Client: The target is a thermostable hemolysin from Alcanivoracaceae. What is its site like, and how should I read the results for my 64-residue minibinder?

Target: MKFSAPPKEAFFNAMETPLSLHGKPLRCRVWEAGDAGYQPAAHFIRRYYRLAYGARPCIDASLLVTLEDDQQITRAAVGLNPAALRPLFLEQYLDNPIEQAVGERHGAPVPRERIVEVASLAADGSGTGRVLFVALTEALFNQRLDWIAFTATAQVRTMFARLGLAPQRLAEADPARLGEDAGCWGRYYQFRPQVMIGHVPPGYAALTASGWLGTGGQGYDVVA

Starting binder: FNEELWLRVVGLAMRARLALEAGDPERTIALLREAIETIRSDPELLKLSQLLVEEFEDLIERLQ

This is the structural model for those sequences.
């Protein structure tokens, strides 16, 4: 039996939470390679990584997600790599496959099909990155993608703290594991990135309880 | 150094680039000036970012 990623059109279809920042509406869109929005989203991410880290990452995620304003200007973007479809970039930092590492922390086996790598978060402000991540949490919950895996710099760890979330650390993201490719990352490792995992259903519940998500929620029309 | 301030600088620079590409030099200048002030508010950040400040100042001068 073959496992496949959810269709891109379905990814945000059941989204109930309105998205806004400072009273301005926002929407998420999903792009596959070959879609008209994929290369512009990749360009946004590459620009962010160049400015923040002097880095030149290869942007080849299975899906790119953009957060856009009402003029269709990209305000944040992120890559998604379903673990069922490919080896994950962050597995280079680990001694075991991601599903084994997640299963050990969970205390029970976790199917690889329920894990997604969230990679290369880029934003033009802390509020827009936060809105994108919260929207992604609802989308992943609706798609039954129970676990995220990601490499978290201090920015990403701070975002989780502001959302009241507590992802678990698996490992340091050691550049020695990348060999020659480490040079493409510029100053990135000075931010001491860590490989982390998050359990989506409890995270979704926490965001709903705190008012970040839900049909009665206000989106993100708060100080960020 | 202060990673939160650095990432604020990056966000301002990203927004300034968008404003420049949209043909809005006044907004571009305002965003770059805020980025420079943010860098200058932290001595360690200024030490690490002097070349970036110079790039921002050069762009501001060309837009005026």
């Amino acid at each position: 039996m073959k496992f496949s990623a959810p269709p891109k059109e379905a990814f945000f279809n059941a989204m109930e939470t309105p998205l806004s920042l400072h009273g301005k509406p926002l929407r998420c869109r999903v792009w596959e390679a070959g879609d008209a929005g994929y290369q512009p989203a990749a360009h946004f991410i590459r620009r962010y990584y160049r400015l923040a880290y002097g880095a030149r990452p290869c942007i080849d995620a299975s899906l790119l997600v953009t957060l856009e304003d009402d003029q269709q200007i990209t305000r944040a973007a992120v890559g998604l790599n379903p673990a069922a479809l490919r080896p994950l970039f962050l597995e280079q930092y680990l001694d075991n496959p991601i599903e084994q590492a997640v299963g050990e922390r969970h205390g029970a086996p976790v199917p690889r099909e329920r894990i997604v790598e969230v990679a290369s978060l880029a934003a033009d402000g802390s509020g827009t990155g936060r809105v994108l991540f919260v929207a992604l949490t609802e989308a992943l919950f609706n798609q039954r993608l129970d676990w995220i895996a990601f490499t978290a710099t201090a920015q990403v760890r701070t975002m989780f703290a502001r959302l009241g979330l507590a992802p678990q650390r698996l490992a340091e993201a050691d550049p020695a594991r990348l060999g020659e490719d480490a040079g493409c990352w510029g100053r990135y490792y000075q931010f001491r990135p860590q490989v982390m995992i998050g359990h989506v259903p409890p995270g979704y519940a926490a965001l709903t309880a705190s008012g970040w998500l839900g049909t009665g929620g206000q989106g993100y029309d708060v100080v960020a | 150094f202060n990673e939160e301030l650095w990432l604020r600088v990056v966000g301002l620079a990203m927004r300034a680039r968008l404003a420049l590409e949209a043909g809005d030099p006044e907004r571009t200048i305002a965003l770059l000036r805020e980025a420079i002030e943010t860098i200058r508010s932290d001595p360690e950040l200024l030490k690490l970012s002097q070349l970036l400040v110079e790039e921002f100042e050069d762009l501001i001068e060309r837009l005026q």

Consultant: The site is mostly helices and loops, mixing hydrophobic, polar and charged side chains. All structures and outcomes here are computed predictions, plausible but unconfirmed by measurement. Residues belong to the binder unless I assign them to the target.

Client: What's p.Met14Lys likely to do to binding?

Consultant: Likely diminish it. Neither the start nor this variant docks reliably, so contacts can't say why. Position 14, in helix 1, may prefer a hydrophobic side chain to a charge.

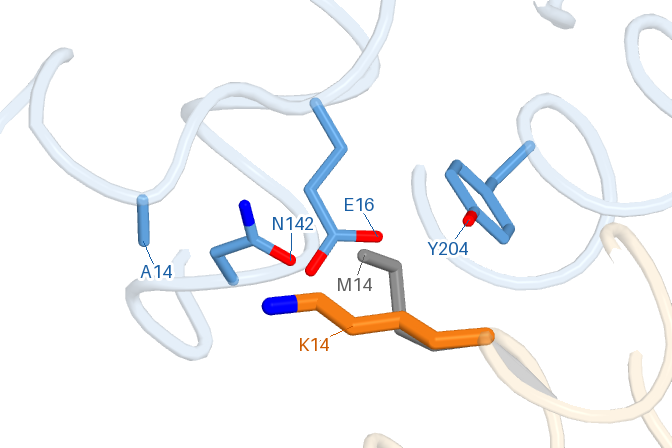
p.Met14Lys, with the old binder overlaid on the new pose: old side chain gray, new orange, and target Ala14, Glu16, Asn142 and Tyr204 blue. The close-ups each come from a single predicted structure, whose polar contacts are dashed; the text follows the consensus of the predictions, so the two can differ.

Client: What's the effect of p.Met14Gly + p.Arg15Phe on binding?

Consultant: Negative, by prediction. The pose stays uncertain. Glycine removes a side chain and can loosen a helix, but either mutation could be responsible.

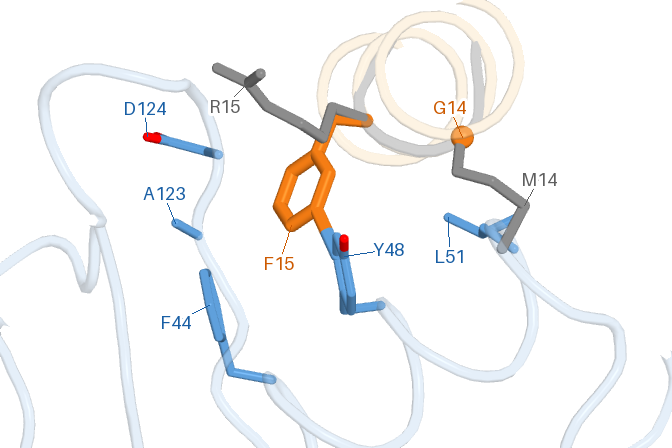
p.Met14Gly + p.Arg15Phe, old binder overlaid on the new pose, near target Phe44, Tyr48, Leu51 and Asp124.

Client: Is the p.Gly11Ser variant a stronger binder?

Consultant: No, it's predicted to bind about as well. Serine adds a small hydroxyl group to helix 1, but without a dependable pose I can't assign it a partner.

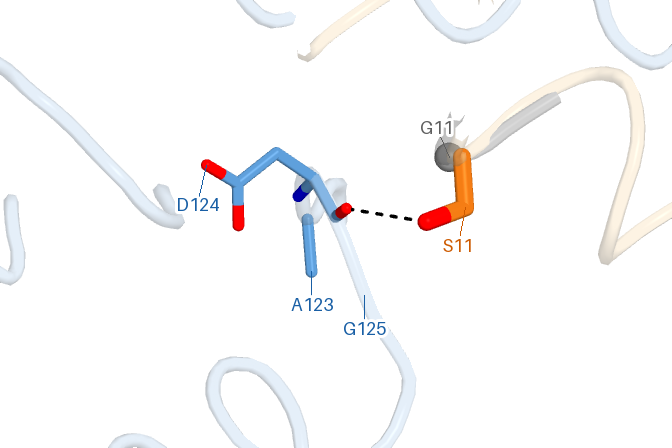
p.Gly11Ser beside target Ala123, Asp124 and Gly125.

Client: What happens to binding if we go with p.Phe1Val + p.Met14Ala?

Consultant: It's expected to weaken. Both mutations shrink hydrophobic side chains, in the opening loop and helix 1. That may cost packing, though the docking is too uncertain to tell.

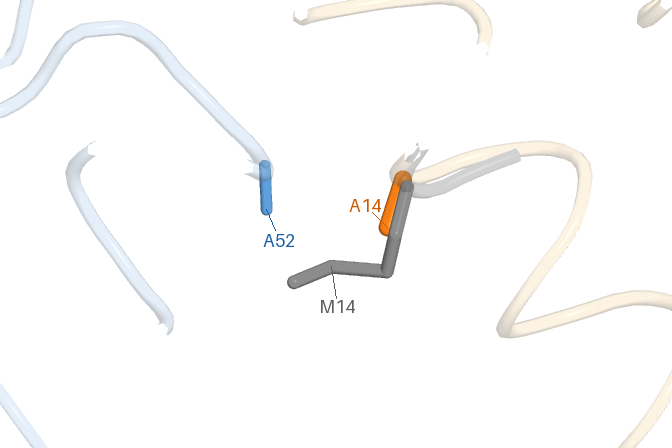
p.Met14Ala, old binder overlaid on the new pose, near target Ala52.

Client: Is p.Leu7Glu + p.Leu18Val likely to strengthen binding?

Consultant: Yes, likely, and the binder now takes a credible pose. Glu7 hydrogen-bonds to target Gln155, which a leucine side chain cannot do. The smaller Val18 grazes target Ile73, Thr74, Arg75 and Asp124. Either helix 1 change could matter, and both enter the parent sequence, the best so far, on which new variants are built and judged.

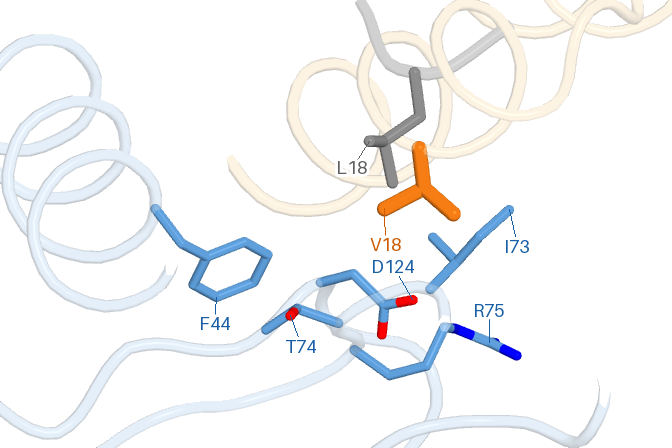
p.Leu18Val among target Phe44, Ile73, Thr74, Arg75 and Asp124.

Client: Were the binder to carry p.Val10Trp + p.Ala22Leu, how would it fare?

Consultant: Likely far worse than the parent sequence, with no reliable pose left. Val10 nestles against target Tyr48, Leu51 and Ala52, whereas Ala22 only brushes target Gln71 and Ile73. I suspect tryptophan overfills the snug spot, although it isn't tested alone.

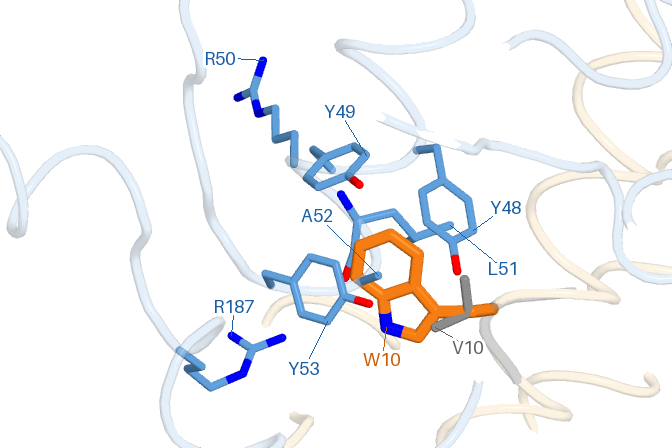
p.Val10Trp overlaid on the earlier pose, among target residues including Tyr48, Leu51 and Ala52.

Client: What's p.Leu48Val likely to do to binding?

Consultant: Likely diminish it. Neither residue at this helix 3 position keeps contact with the target. Elsewhere, Glu7 loses its hydrogen bond to target Gln155, but the contacts offer no direct explanation.

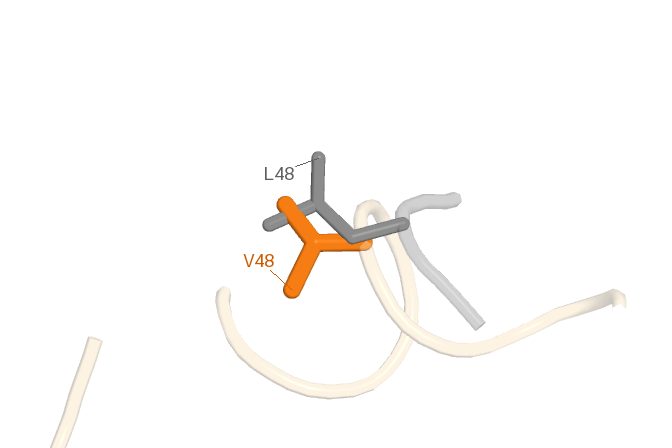
p.Leu48Val, with no target residue close enough to draw.

Client: What's the effect of p.Ala22Tyr?

Consultant: Positive, as modelled. Alanine hardly reaches target Gln71 and Ile73, while tyrosine rests against both and hydrogen-bonds to target Asp69. Its ring and hydroxyl seem to suit this loop, and the gain comes despite Glu7 losing its hydrogen bond. Tyr22 joins the parent sequence.

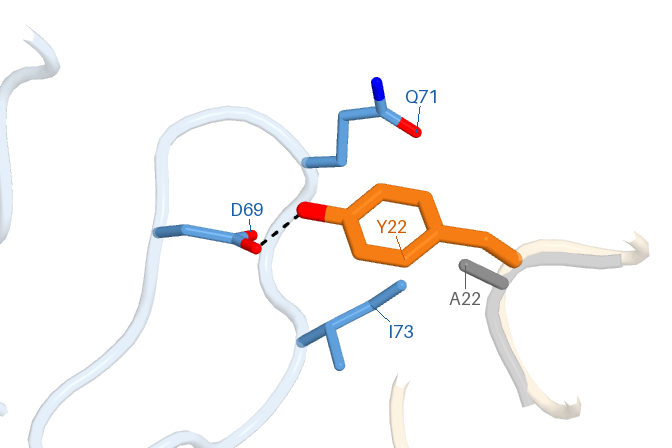
p.Ala22Tyr beside target Asp69, Gln71 and Ile73.

Client: Is the p.Glu3His + p.Tyr22Gly variant a stronger binder?

Consultant: No, it's predicted to be weaker. His3 keeps glutamate's contact with target Phe191 and adds a hydrogen bond to target Gln155. Gly22, however, gives up all of tyrosine's contacts, which probably outweighs that addition.

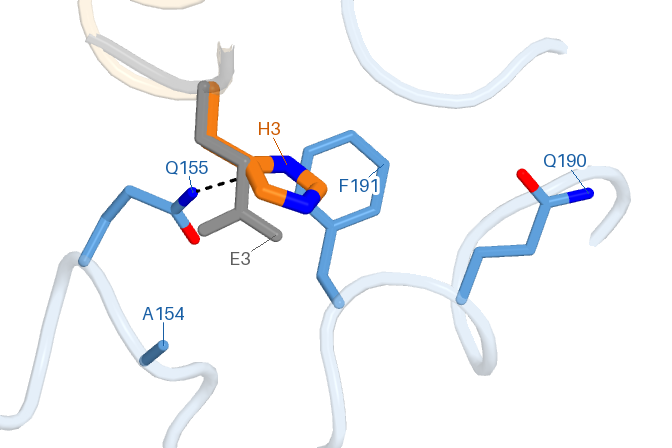
p.Glu3His near target Ala154, Gln155, Gln190 and Phe191.

Client: What happens to binding with p.Glu7Gln + p.Arg15Asn?

Consultant: It's predicted to get much weaker. Gln7 still lies against target Gln155 and adds a hydrogen bond to it. Asn15 keeps arginine's contact with target Asp124 but loses target Ser126. Removing a positive charge beside that aspartate may be the cost, though the pair doesn't isolate it.

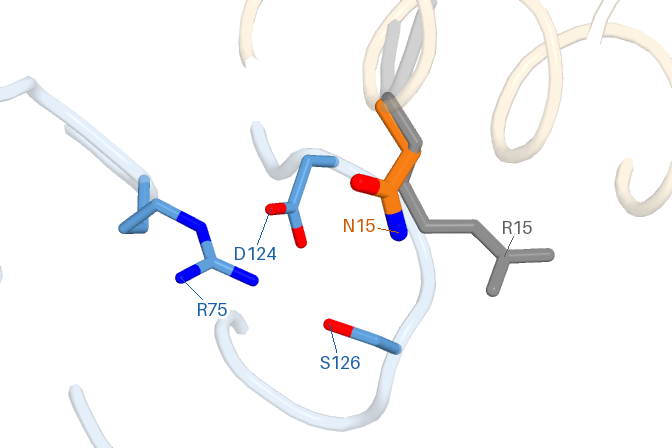
p.Arg15Asn near target Arg75, Asp124 and Ser126.

Client: Is p.Glu3Phe + p.Tyr22Gly likely to strengthen binding?

Consultant: No, probably neutral. Gly22 loses the hydrogen bond to target Asp69 and only skims that loop, while Phe3 covers target Gln190 as well as Phe191. Aromatic packing may compensate where histidine doesn't. The parent sequence stays as it is.

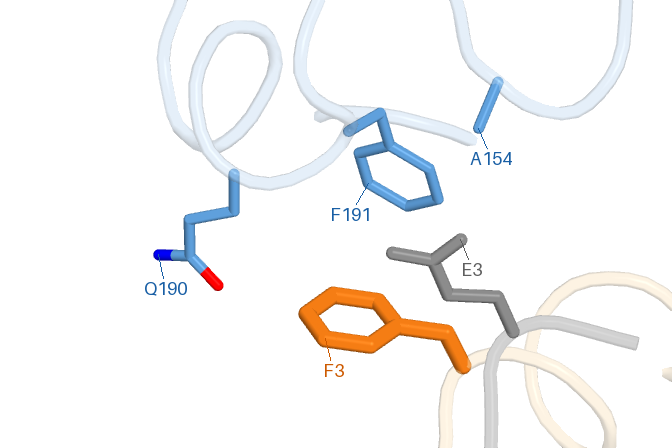
p.Glu3Phe near target Ala154, Gln190 and Phe191.

Client: Were the binder to carry p.Glu21Lys + p.Tyr22Glu, how would it fare?

Consultant: Likely far worse than the parent sequence. Lys21 loses glutamate's packing against target Ile73, Glu22 merely grazes that residue, and contacts shift along helix 1. Swapping tyrosine's ring for a negative charge near target Asp69 plausibly hurts, and the charge reversal at 21 may too.

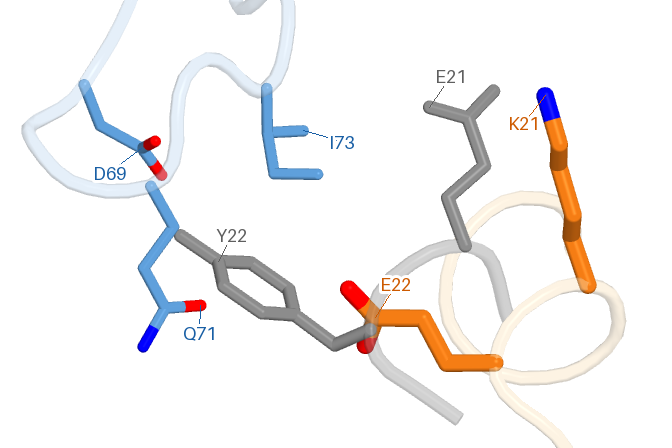
p.Glu21Lys + p.Tyr22Glu beside target Asp69, Gln71 and Ile73.

Client: What's p.Arg17Gln + p.Glu21Arg likely to do to binding?

Consultant: Likely diminish it. Arg17 lies against target Arg47, positive beside positive. Gln17 relieves that but keeps little contact, and Arg21 leaves target Ile73 to put another positive charge by the same arginine. The repulsion seems simply to move, and Tyr22 also loses its hydrogen bond.

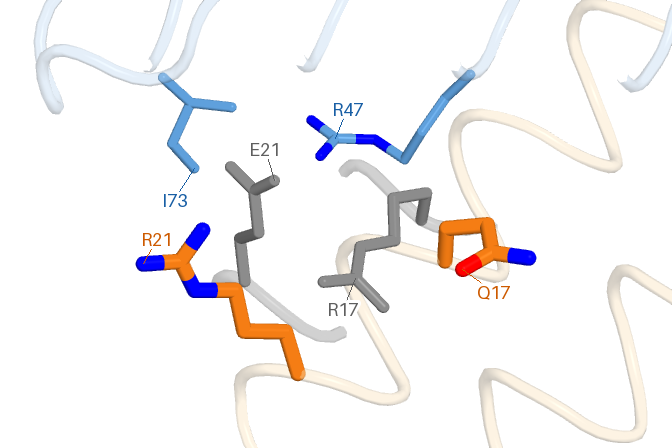
p.Arg17Gln + p.Glu21Arg near target Arg47 and Ile73.

Client: And the effect of p.Arg17Tyr?

Consultant: Positive, and the predicted gain is large. Tyrosine removes the like-charge pairing and lies against target Arg47 and Leu51. Salt bridges also form from Glu21 to target Arg47 and from Glu4 to target Arg162, although some packing elsewhere goes. A neutral ring apparently suits this partly charged, partly greasy patch. Tyr17 is carried forward.

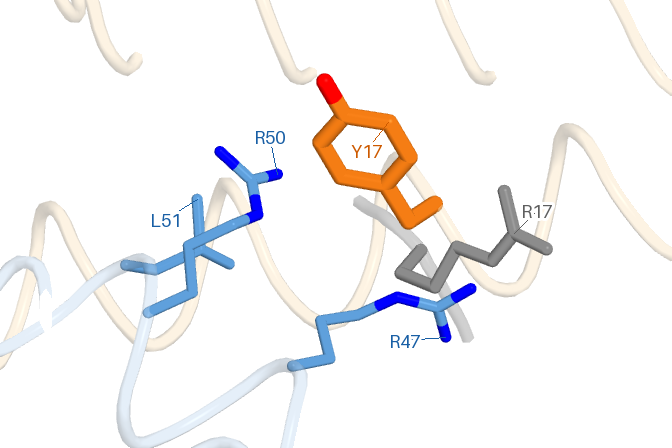
p.Arg17Tyr beside target Arg47, Arg50 and Leu51.

Client: Is the p.Val18Trp + p.Glu21Trp variant a stronger binder?

Consultant: No, it's expected to be far weaker. Trp18 presses against target His43 and Phe44, where valine makes only light contacts nearby. Trp21 forfeits glutamate's hydrogen bond to target His43 and salt bridge with target Arg47. Added bulk seems a poor substitute for those polar pairings.

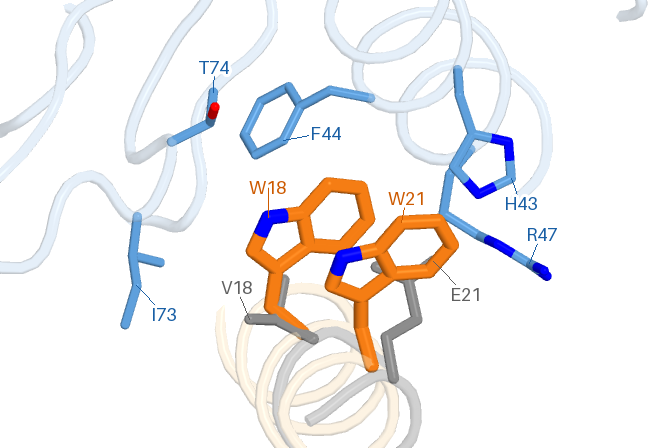
p.Val18Trp + p.Glu21Trp among target His43, Phe44, Arg47, Ile73 and Thr74.

Client: What happens if we go with p.Trp6Asn + p.Gly11Asn?

Consultant: Nothing really; computed binding is roughly unchanged. Asn6 keeps tryptophan's hydrogen bond to the backbone of target Ala52 but loses its packing there and on target Phe191. Asn11 meets target Gly125 more fully than glycine does. Elsewhere, Glu3 and Glu4 lose salt bridges while Glu7 regains its hydrogen bond, so gains and losses may cancel. Neither mutation is kept.

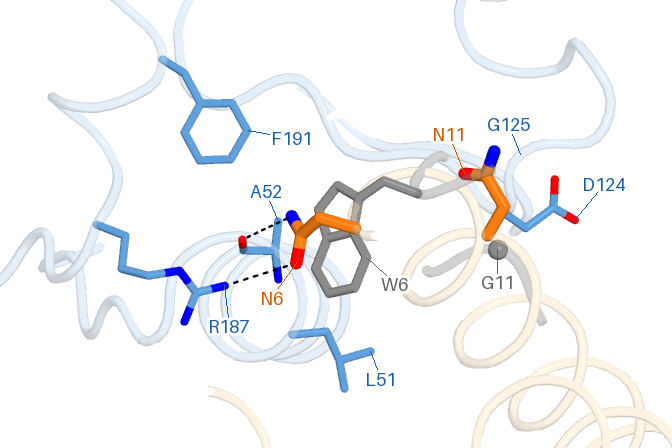
p.Trp6Asn + p.Gly11Asn near target residues including Ala52, Asp124, Gly125 and Phe191.

Client: Is p.Gly11Ser + p.Leu48Val likely to strengthen binding?

Consultant: Yes, likely, and both are kept. Ser11 hydrogen-bonds to the backbone of target Asp124, which glycine only brushes. Val48, like leucine, just grazes target Arg187. Glu3, Glu7 and Glu21 regain packing, while the Glu4 and Glu21 salt bridges go. The new hydrogen bond is a tempting explanation, but on earlier parent sequences serine alone is neutral and valine alone unfavorable, so context appears to matter.

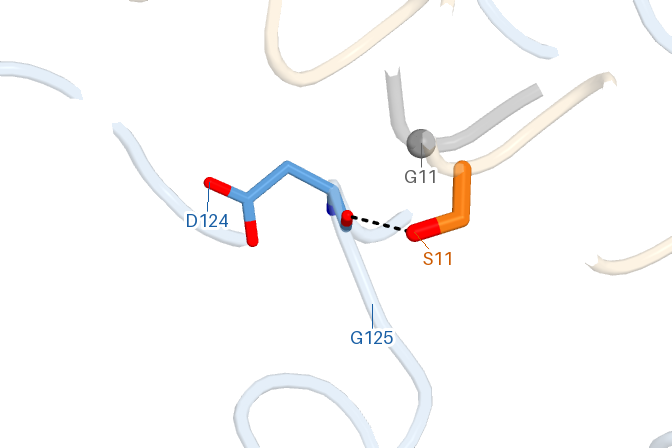
p.Gly11Ser beside target Asp124 and Gly125.

Client: Which design comes out best overall?

Consultant: That variant, which carries p.Leu7Glu + p.Gly11Ser + p.Arg17Tyr + p.Leu18Val + p.Ala22Tyr + p.Leu48Val. It's predicted to bind far better than the start, with a confidently modelled interface.

Its sequence: FNEELWERVVSLAMRAYVALEYGDPERTIALLREAIETIRSDPELLKVSQLLVEEFEDLIERLQ

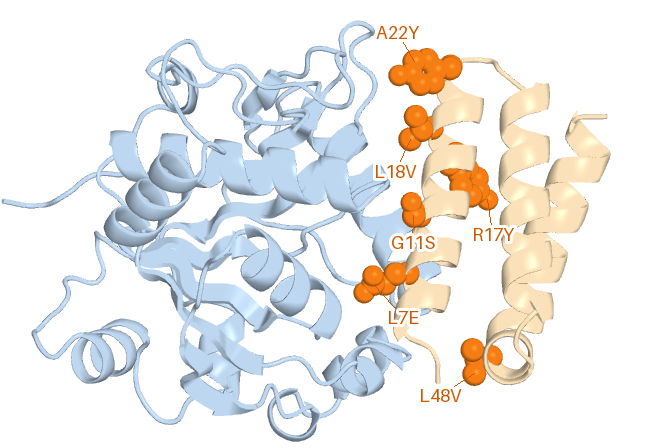
The final complex, with the target pale blue, the binder pale orange and side chains that differ from the start as orange spheres.

Client: So what does this target want from a binder?

Consultant: The predictions favor an interface carried by helix 1, with a hydrophobic middle. Compact Val10, Ala13 and Met14 gather around target Leu51, and Met14 also reaches target Phe44, Arg47, Tyr48 and Asp124. From helix 3, Leu52 and Phe56 add to that packing, and Glu55 forms a salt bridge with target Arg50.

The clearest preferences are tyrosine at 17, against target Arg47, and tyrosine at 22, bonded to target Asp69. Less certainly, they favor Glu7 by target Gln155, Glu21 by target Ile73, and small polar Ser11, positive Arg15 and modest Val18 around target Asp124. Phe1, Glu3 and Trp6 meet target Phe191, with some apparent latitude at 3 and 6.

They disfavor positive charge at 17 or 21, replacing Met14 with lysine or something tiny, stripping the ring from 22 without compensation, and tryptophan at 10 or at 18 and 21 together. Most of those warnings come from paired mutations, so the blame on any one residue remains an inference.